A tryptophan on a helix, with leucine, phenylalanine and isoleucine nearby and charged residues around them, marked the site on regulator of microtubule dynamics protein 1 from Thelazia callipaeda. The target, possibly a single domain of that protein, had this sequence: MQNFISQKCVYFGGTTLAAAASLALTDKDLKKQPLWYQTAVRKLSFAIKYTNRKGFLDDVILLENLREKLAPYSDSTNADILWRYARVLLEIGLWTSSADKNRMKTFLEAEKMAEKAVQYENPHDPNADIHKWYGIILVKLTDFRSSKKLDEAKKHLERAIQLDPKDARSWEYLGLYFIPICIISHECLHY

The starting design was a three-helix minibinder of 64 residues: MMTNIEKIALATYLSVRLYDDPKNGKSNDRLLSEFLEVLSELSDDEIDQVKDFFIQIVKERRNR

Computed backbone of the complex, before any changes:
Amino acid sequence: MQNFISQKCVYFGGTTLAAAASLALTDKDLKKQPLWYQTAVRKLSFAIKYTNRKGFLDDVILLENLREKLAPYSDSTNADILWRYARVLLEIGLWTSSADKNRMKTFLEAEKMAEKAVQYENPHDPNADIHKWYGIILVKLTDFRSSKKLDEAKKHLERAIQLDPKDARSWEYLGLYFIPICIISHECLHY
Amino acid sequence: MMTNIEKIALATYLSVRLYDDPKNGKSNDRLLSEFLEVLSELSDDEIDQVKDFFIQIVKERRNR
């Protein structure tokens, strides 16, 4: 059942379903639609609602639930779905043991989704969260890679702050770039 | 020379590091010294921004 609904959503355009969920269709208007459409919109609306929070969710049960609701749309060109999915994958990775092989796979999938969100961002309707979460993901990946990605992370975090100057997590992760190397532990950044 | 945006960002990060790492916070005079130095270069309004950002982040951590 769930896979059948997911295939229908992808084929008829997850962008249309994401738009409907974002516009907060009334229960009355939604009940006029087929049951499979109502189910998909409610799942996406739930996922959008919780991923609107600016800070980390820090609830692995919720995060896995959100992953299940967003994963069917991973091939979407809708930036609003993609950055939310990337954010959820990032947070799952943060909860995943460093000994778990799936931790790196999850971070790499998060990076892929966030990069796609940037690619599909509407230039006439820029969104701070696209750049924020991509920047945060790139900072976290620097723990496992060279510092090449850190300059890119800085650019996206600065863009996020320009678009939403009140979001504390964007400022925090930008600040990491400027710490003197003699203070930095190996936990976040090496220079 | 750091811009004021960069100083606010650094101060925000340092405030969270000092809160998150009690072991290093207790013995990490260097980290505290850098935090106080960057705060000394900020206006009262900018320090209030750093406080607001710190509070946002701490609230999230209490929900874990």

All structures and binding changes described here came from computer prediction, not laboratory measurement. Each step mutated the parent, the best design so far. Residues numbered above 64 belong to the target, and lower numbers to the binder unless stated otherwise.

At the start, the binder's first helix lay across Trp171, Phe178 and Ile179. Its second reached Ile183, and its third ran past Ala168 and Arg169.

The first step combined Phe53 to Leu, Gln56 to His and Glu60 to Leu, and was predicted to weaken binding greatly. Leu53 kept the phenylalanine's contacts with Ala168 and Trp171 but not Lys166. His56 only grazed Lys166 and Ala168, whose backbone the glutamine had hydrogen-bonded. Leu60 could form neither the glutamate's salt bridge to Arg169 nor its hydrogen bond to the backbone of the target's Phe56. The loss of these polar links was a plausible cause, though no mutation was tested alone.

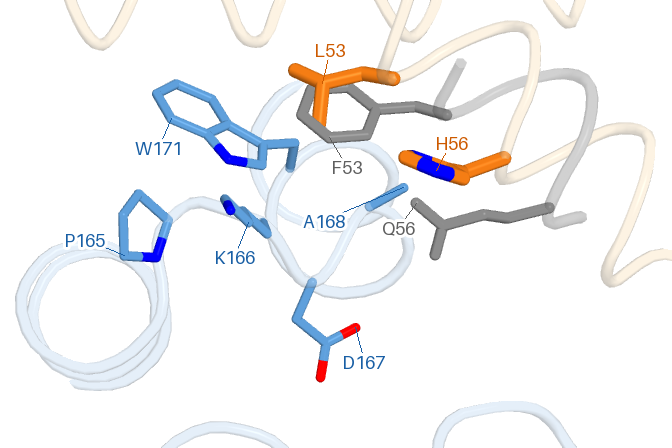
Phe53 to Leu and Gln56 to His beside Lys166, Ala168 and Trp171, with old side chains gray, new ones orange and target residues blue. Here and below, any dashes link polar atoms that lie close in one sampled model; the discussion ignores those that don't recur across predictions.

Glu6 to Asp, Tyr13 to Glu and Arg64 to Gln together also weakened predicted binding sharply, leaving no reliable pose. In the parent, Glu6 had rested on Phe178, Arg64 on the target's Asp58, and Tyr13 on Glu172, Gly175, Leu176 and Ile179. A glutamate at 13 would bring negative charge onto a largely nonpolar patch beside Glu172, making it a reasonable suspect.

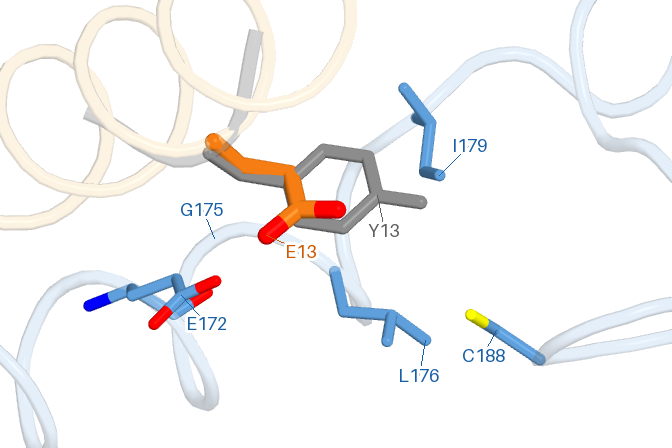
Tyr13 to Glu, laid onto the parent's pose near Glu172, Gly175, Leu176 and Ile179.

Glu6 to Gln, made alone, left predicted binding about the same. Glutamine preserved the packing on Phe178 and removed a negative charge close to Glu158. That apparent repulsion seemed to have cost little, and the starting design remained the parent.

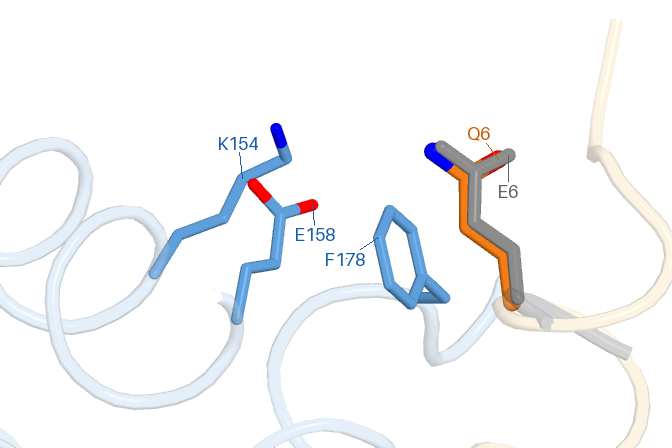
Glu6 to Gln near Lys154, Glu158 and Phe178.

With Ile5 to Tyr, Ala9 to His and Glu34 to Arg, predicted binding became far weaker, and the binder could not be placed with confidence. Ile5 and Ala9 had both lain against Trp171, with Ala9 also touching Leu174, while Glu34 had met Pro180 and Ile183. An alanine lets helices approach closely, so a ring in its place may have pushed them apart.

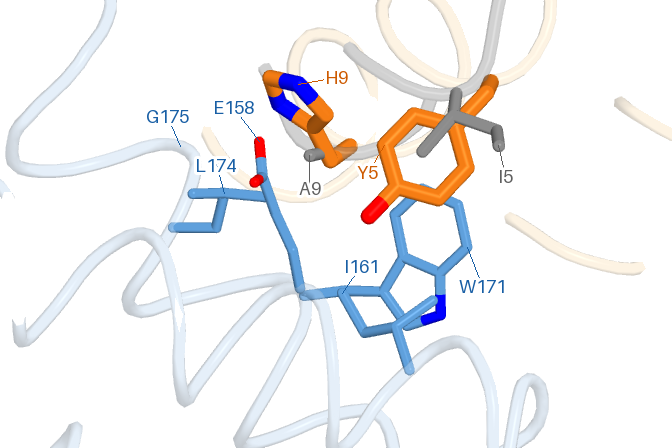
Ala9 to His and Ile5 to Tyr around Trp171, Leu174 and Gly175.

The next step, Tyr13 to Gly with Gln49 to Phe and Glu60 to Asp, was predicted to strengthen binding. Gly13 barely reached the patch the tyrosine had covered, and position 49 had no steady target contact before or after. Asp60 gave up Arg169 and the target's Gly55 and Phe56 for a salt bridge with the target's Arg53. Elsewhere, Leu10 gained Phe178, Met2 gained Cys188 and Glu6 paired with Lys154, while Glu34 left Ile183 and Ile57 left Arg169. Removing the tyrosine may have let the first helix settle more snugly, but the credit could not be divided. All three mutations entered the new parent.

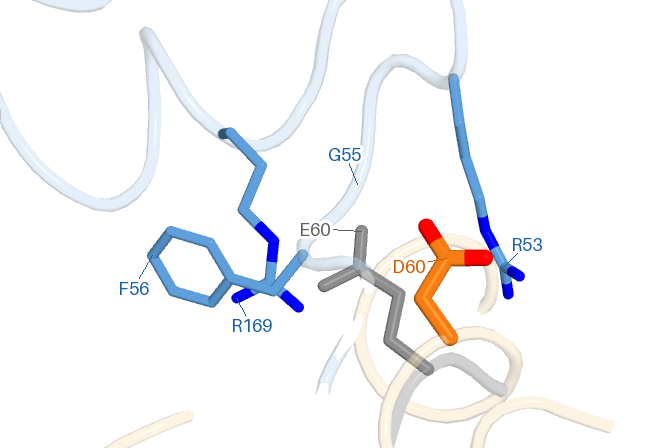
Glu60 to Asp among the target's Arg53, Gly55, Phe56 and Arg169.

Glu41 to Trp and Ile57 to Leu were predicted to weaken binding severely. The tryptophan found no steady partner, where the glutamate had brushed Leu189. Leu57 lost the isoleucine's packing on Ala168 and Glu172 and only skimmed Arg169. The pose shifted, drawing Met2 off Phe178 and Cys188 and Leu10 off Cys182. New contacts, including Phe49 with Trp171, apparently did not compensate.

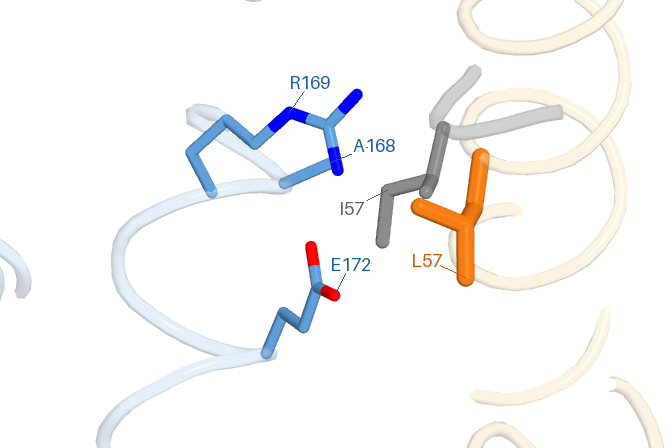
Ile57 to Leu beside Ala168, Arg169 and Glu172.

Pairing Glu37 to Arg with Glu41 to Phe likewise made predicted binding much weaker, and no dependable pose emerged. Glu37 had packed on Leu189, which Glu41 scarcely touched. The pair removed negative charge and added bulk along the second helix, but such modest contacts did not explain so large a loss.

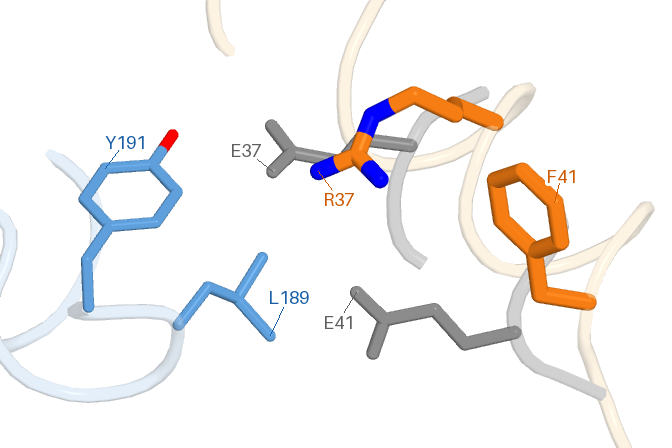
Glu37 to Arg and Glu41 to Phe, laid onto the parent's pose near Leu189 and Tyr191.

Glu6 to Ile made no appreciable difference to predicted binding. Isoleucine kept Phe178 and added Tyr191, giving up both the salt bridge to Lys154 and the like-charge encounter with Glu158. Met2 lost Phe178, and Glu37 lost Leu189. As with glutamine earlier, the charge at position 6 appeared dispensable, perhaps because attraction and repulsion offset each other. The parent kept its glutamate.

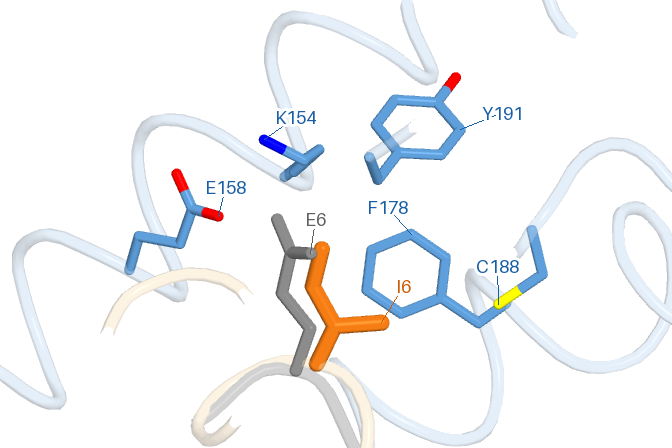
Glu6 to Ile among Lys154, Glu158, Phe178 and Tyr191.

A steep fall in predicted binding followed Met2 to Gln and Ile57 to Trp, which gave no trustworthy pose. Met2 had lain against Phe178, Cys188 and Leu189, nonpolar company less suited to an amide. Tryptophan may also have been too large for the place Ile57 occupied against Ala168 and Glu172. Either could have been responsible.

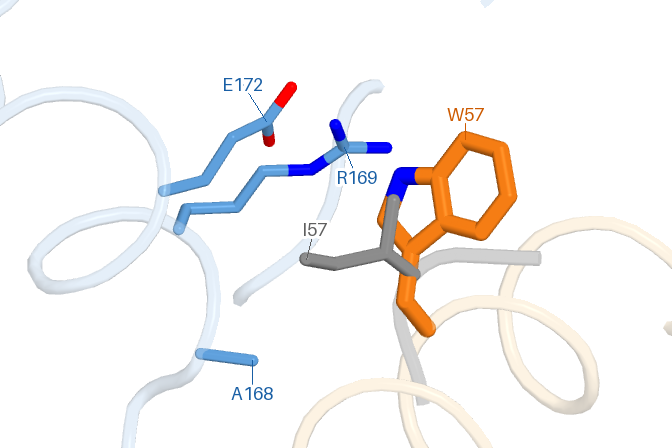
Ile57 to Trp, laid onto the parent's pose beside Ala168, Arg169 and Glu172.

Val16 to Glu, Leu31 to Ile and Arg61 to Lys were together predicted to weaken binding greatly. Glu16 still packed on Glu172, but now set one carboxylate beside another. Lys61 made no steady contact, whereas the arginine had formed a salt bridge with that same glutamate. Ile31 retained the leucine's contact with Ile183, while Asp60 lost the target's Arg53 and Ile57 lost Ala168. The likeliest reading was that Glu172 had exchanged a complementary neighbor for a repulsive one.

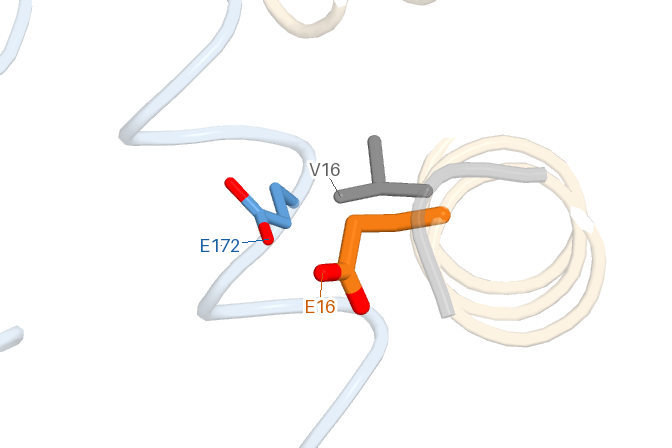
Val16 to Glu next to Glu172.

Ala9 to Trp with Gly13 to Leu weakened predicted binding drastically, and no convincing pose remained. Ala9 had packed on Leu174, and Gly13 had faced Gly175 and its neighbors. Both mutations enlarged small residues a turn apart on the contact face, probably crowding the target helix. Since tyrosine had once fitted at 13, bulk there could not be blamed on its own.

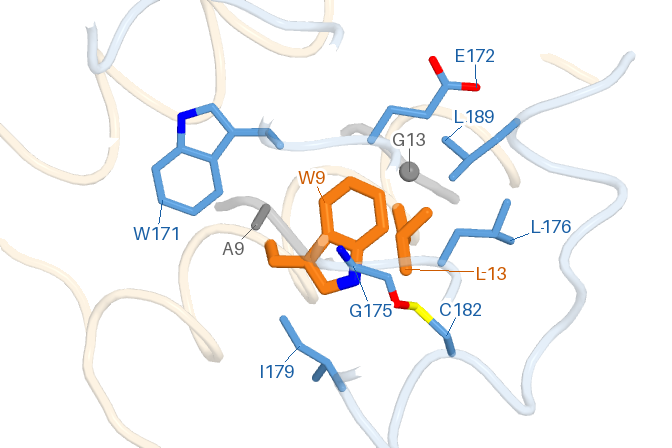
Ala9 to Trp and Gly13 to Leu facing Trp171, Gly175, Leu176 and Ile179.

For Thr12 to Phe, Gly13 to Tyr and Glu37 to Ile, the prediction was again much weaker binding, with the placement uncertain. Thr12 had fitted against Trp171 and Glu172, and Glu37 against Leu189. Tyr13 merely restored the starting residue, but now had another ring beside it, and the two may have been more than that surface could accommodate.

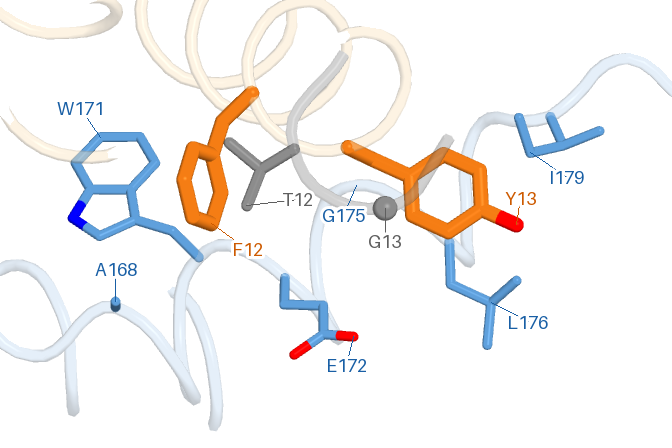
Gly13 to Tyr and Thr12 to Phe near Trp171, Glu172, Gly175 and Ile179.

Leu10 to Phe, Arg30 to Ala and Ile57 to Gln also produced a large predicted weakening and no credible pose. Leu10 had nestled among Phe178, Ile179 and Cys182, where a rigid ring might fit poorly despite being nonpolar. Gln57 put a polar group where isoleucine had packed on Ala168 and Glu172. Arg30 had only brushed His186, making it the least obvious cause.

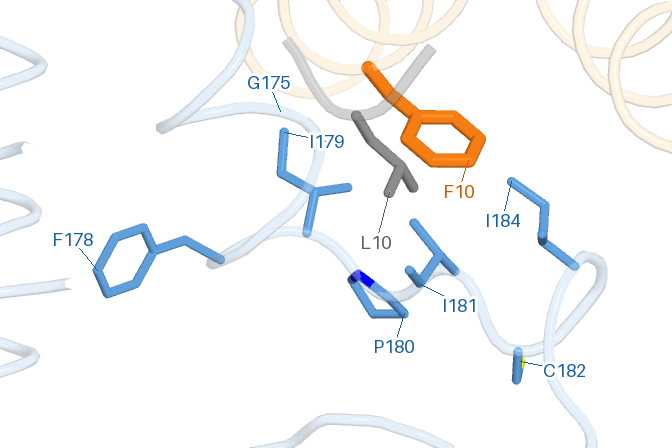
Leu10 to Phe beside Phe178, Ile179 and Cys182.

Ile8 to His combined with Arg61 to Met was predicted to weaken binding heavily, again without a reliable placement. Histidine replaced an aliphatic contact on Trp171 with a more polar ring. Methionine removed a positive charge near Arg169, but also ruled out the salt bridge to Glu172. Both variants lacking Arg61 had thus fared badly, although each carried other mutations.

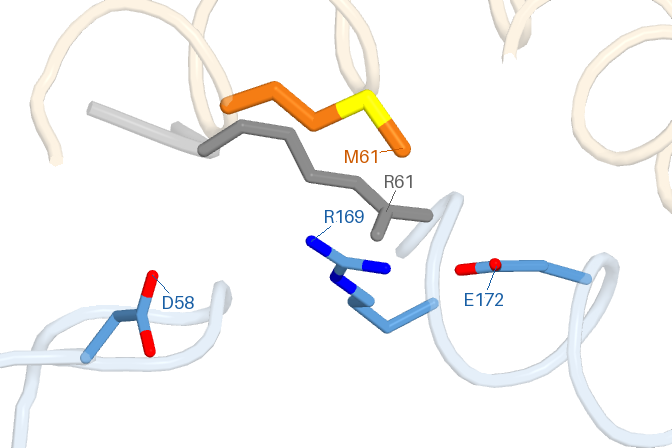
Arg61 to Met near the target's Asp58, Arg169 and Glu172.

Phe53 to Asn, on its own, strengthened predicted binding. The smaller side chain still packed on Ala168 and Trp171 and let go of Lys166. Phe49, previously without a steady partner, now met Trp171, and Asp60 gained a hydrogen bond to the backbone of the target's Phe56. Removing the ring may have allowed the third helix to sit better. Leucine had made the same contacts at 53 in the first step, which suggested that the loss there came from its companion mutations. Asn53 was carried forward.

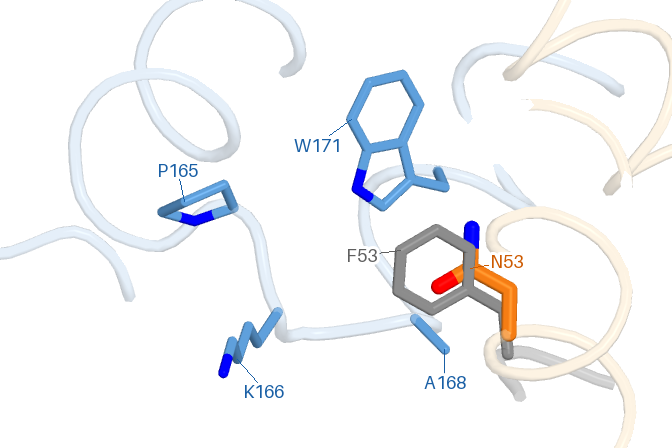
Phe53 to Asn beside Lys166, Ala168 and Trp171.

Under Ile57 to Val, predicted binding was essentially unchanged. The shorter valine only lightly touched Ala168, Arg169 and Glu172, where isoleucine had packed on Ala168 and Glu172. Close packing here seemed unnecessary, at least with a side chain of similar branched shape. The parent stayed as it was.

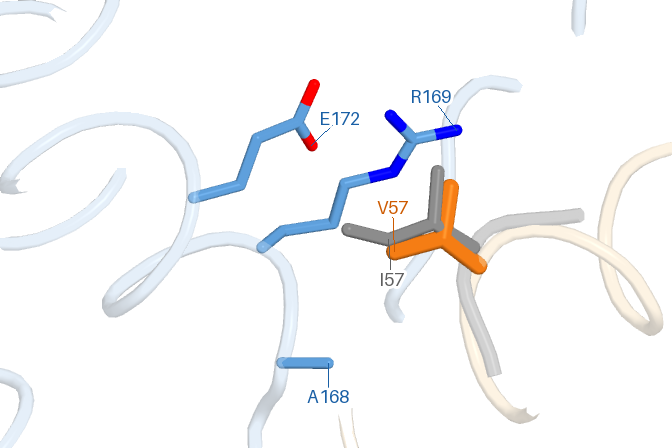
Ile57 to Val near Ala168, Arg169 and Glu172.

Glu34 to Leu together with Ile57 to Val was predicted to strengthen binding. Leu34 kept the glutamate's contacts with Cys182 and Ile183 and added Leu189, replacing a charge with hydrocarbon in a nonpolar patch. Val57 now packed on Arg169. Arg30 lost a hydrogen bond to His186, and Asp60 lost its contacts with the target's Gly55 and Phe56. Because valine alone had made no difference to the same parent, the gain most likely came from Leu34. Both mutations were kept.

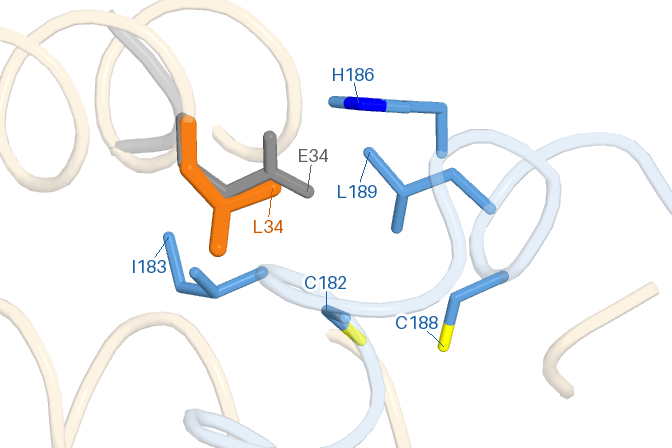
Glu34 to Leu among Cys182, Ile183 and Leu189.

That design was the best overall, with a confidently modelled interface and much stronger predicted binding than the start. It carried Gly13, Leu34, Phe49, Asn53, Val57 and Asp60 as its mutations: MMTNIEKIALATGLSVRLYDDPKNGKSNDRLLSLFLEVLSELSDDEIDFVKDNFIQVVKDRRNR

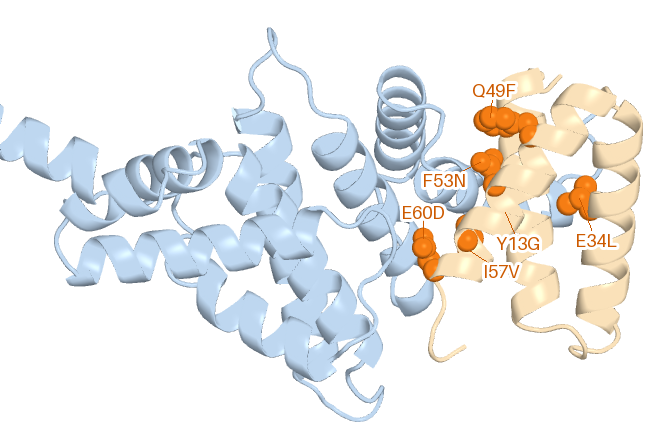
The final complex, with the target pale blue, the binder pale orange and side chains that differ from the start as orange spheres.

The predictions favored a close, mainly nonpolar fit around Trp171, supplied by Ile5, Ile8, Ala9, Thr12 and Phe49, with glycine at 13 and asparagine rather than phenylalanine at 53. Flexible nonpolar side chains suited the adjoining surface: Met2 and Leu10 on Phe178, and Leu31 and Leu34 on Ile183, with Leu34 reaching Cys182 and Leu189. At the polar edge, the favored design used Gln56 to hydrogen-bond the backbone of Lys166 and Ala168, Asp60 to pair with the target's Arg53, and Arg61 to pair with Glu172. Position 6 tolerated glutamate, glutamine or isoleucine, and position 57 isoleucine or valine. The predictions disfavored new rings at 9, 10 and 12, added negative charge near Glu172, and loss of the polar links at the edge, though these warnings all rested on mutations made in combination.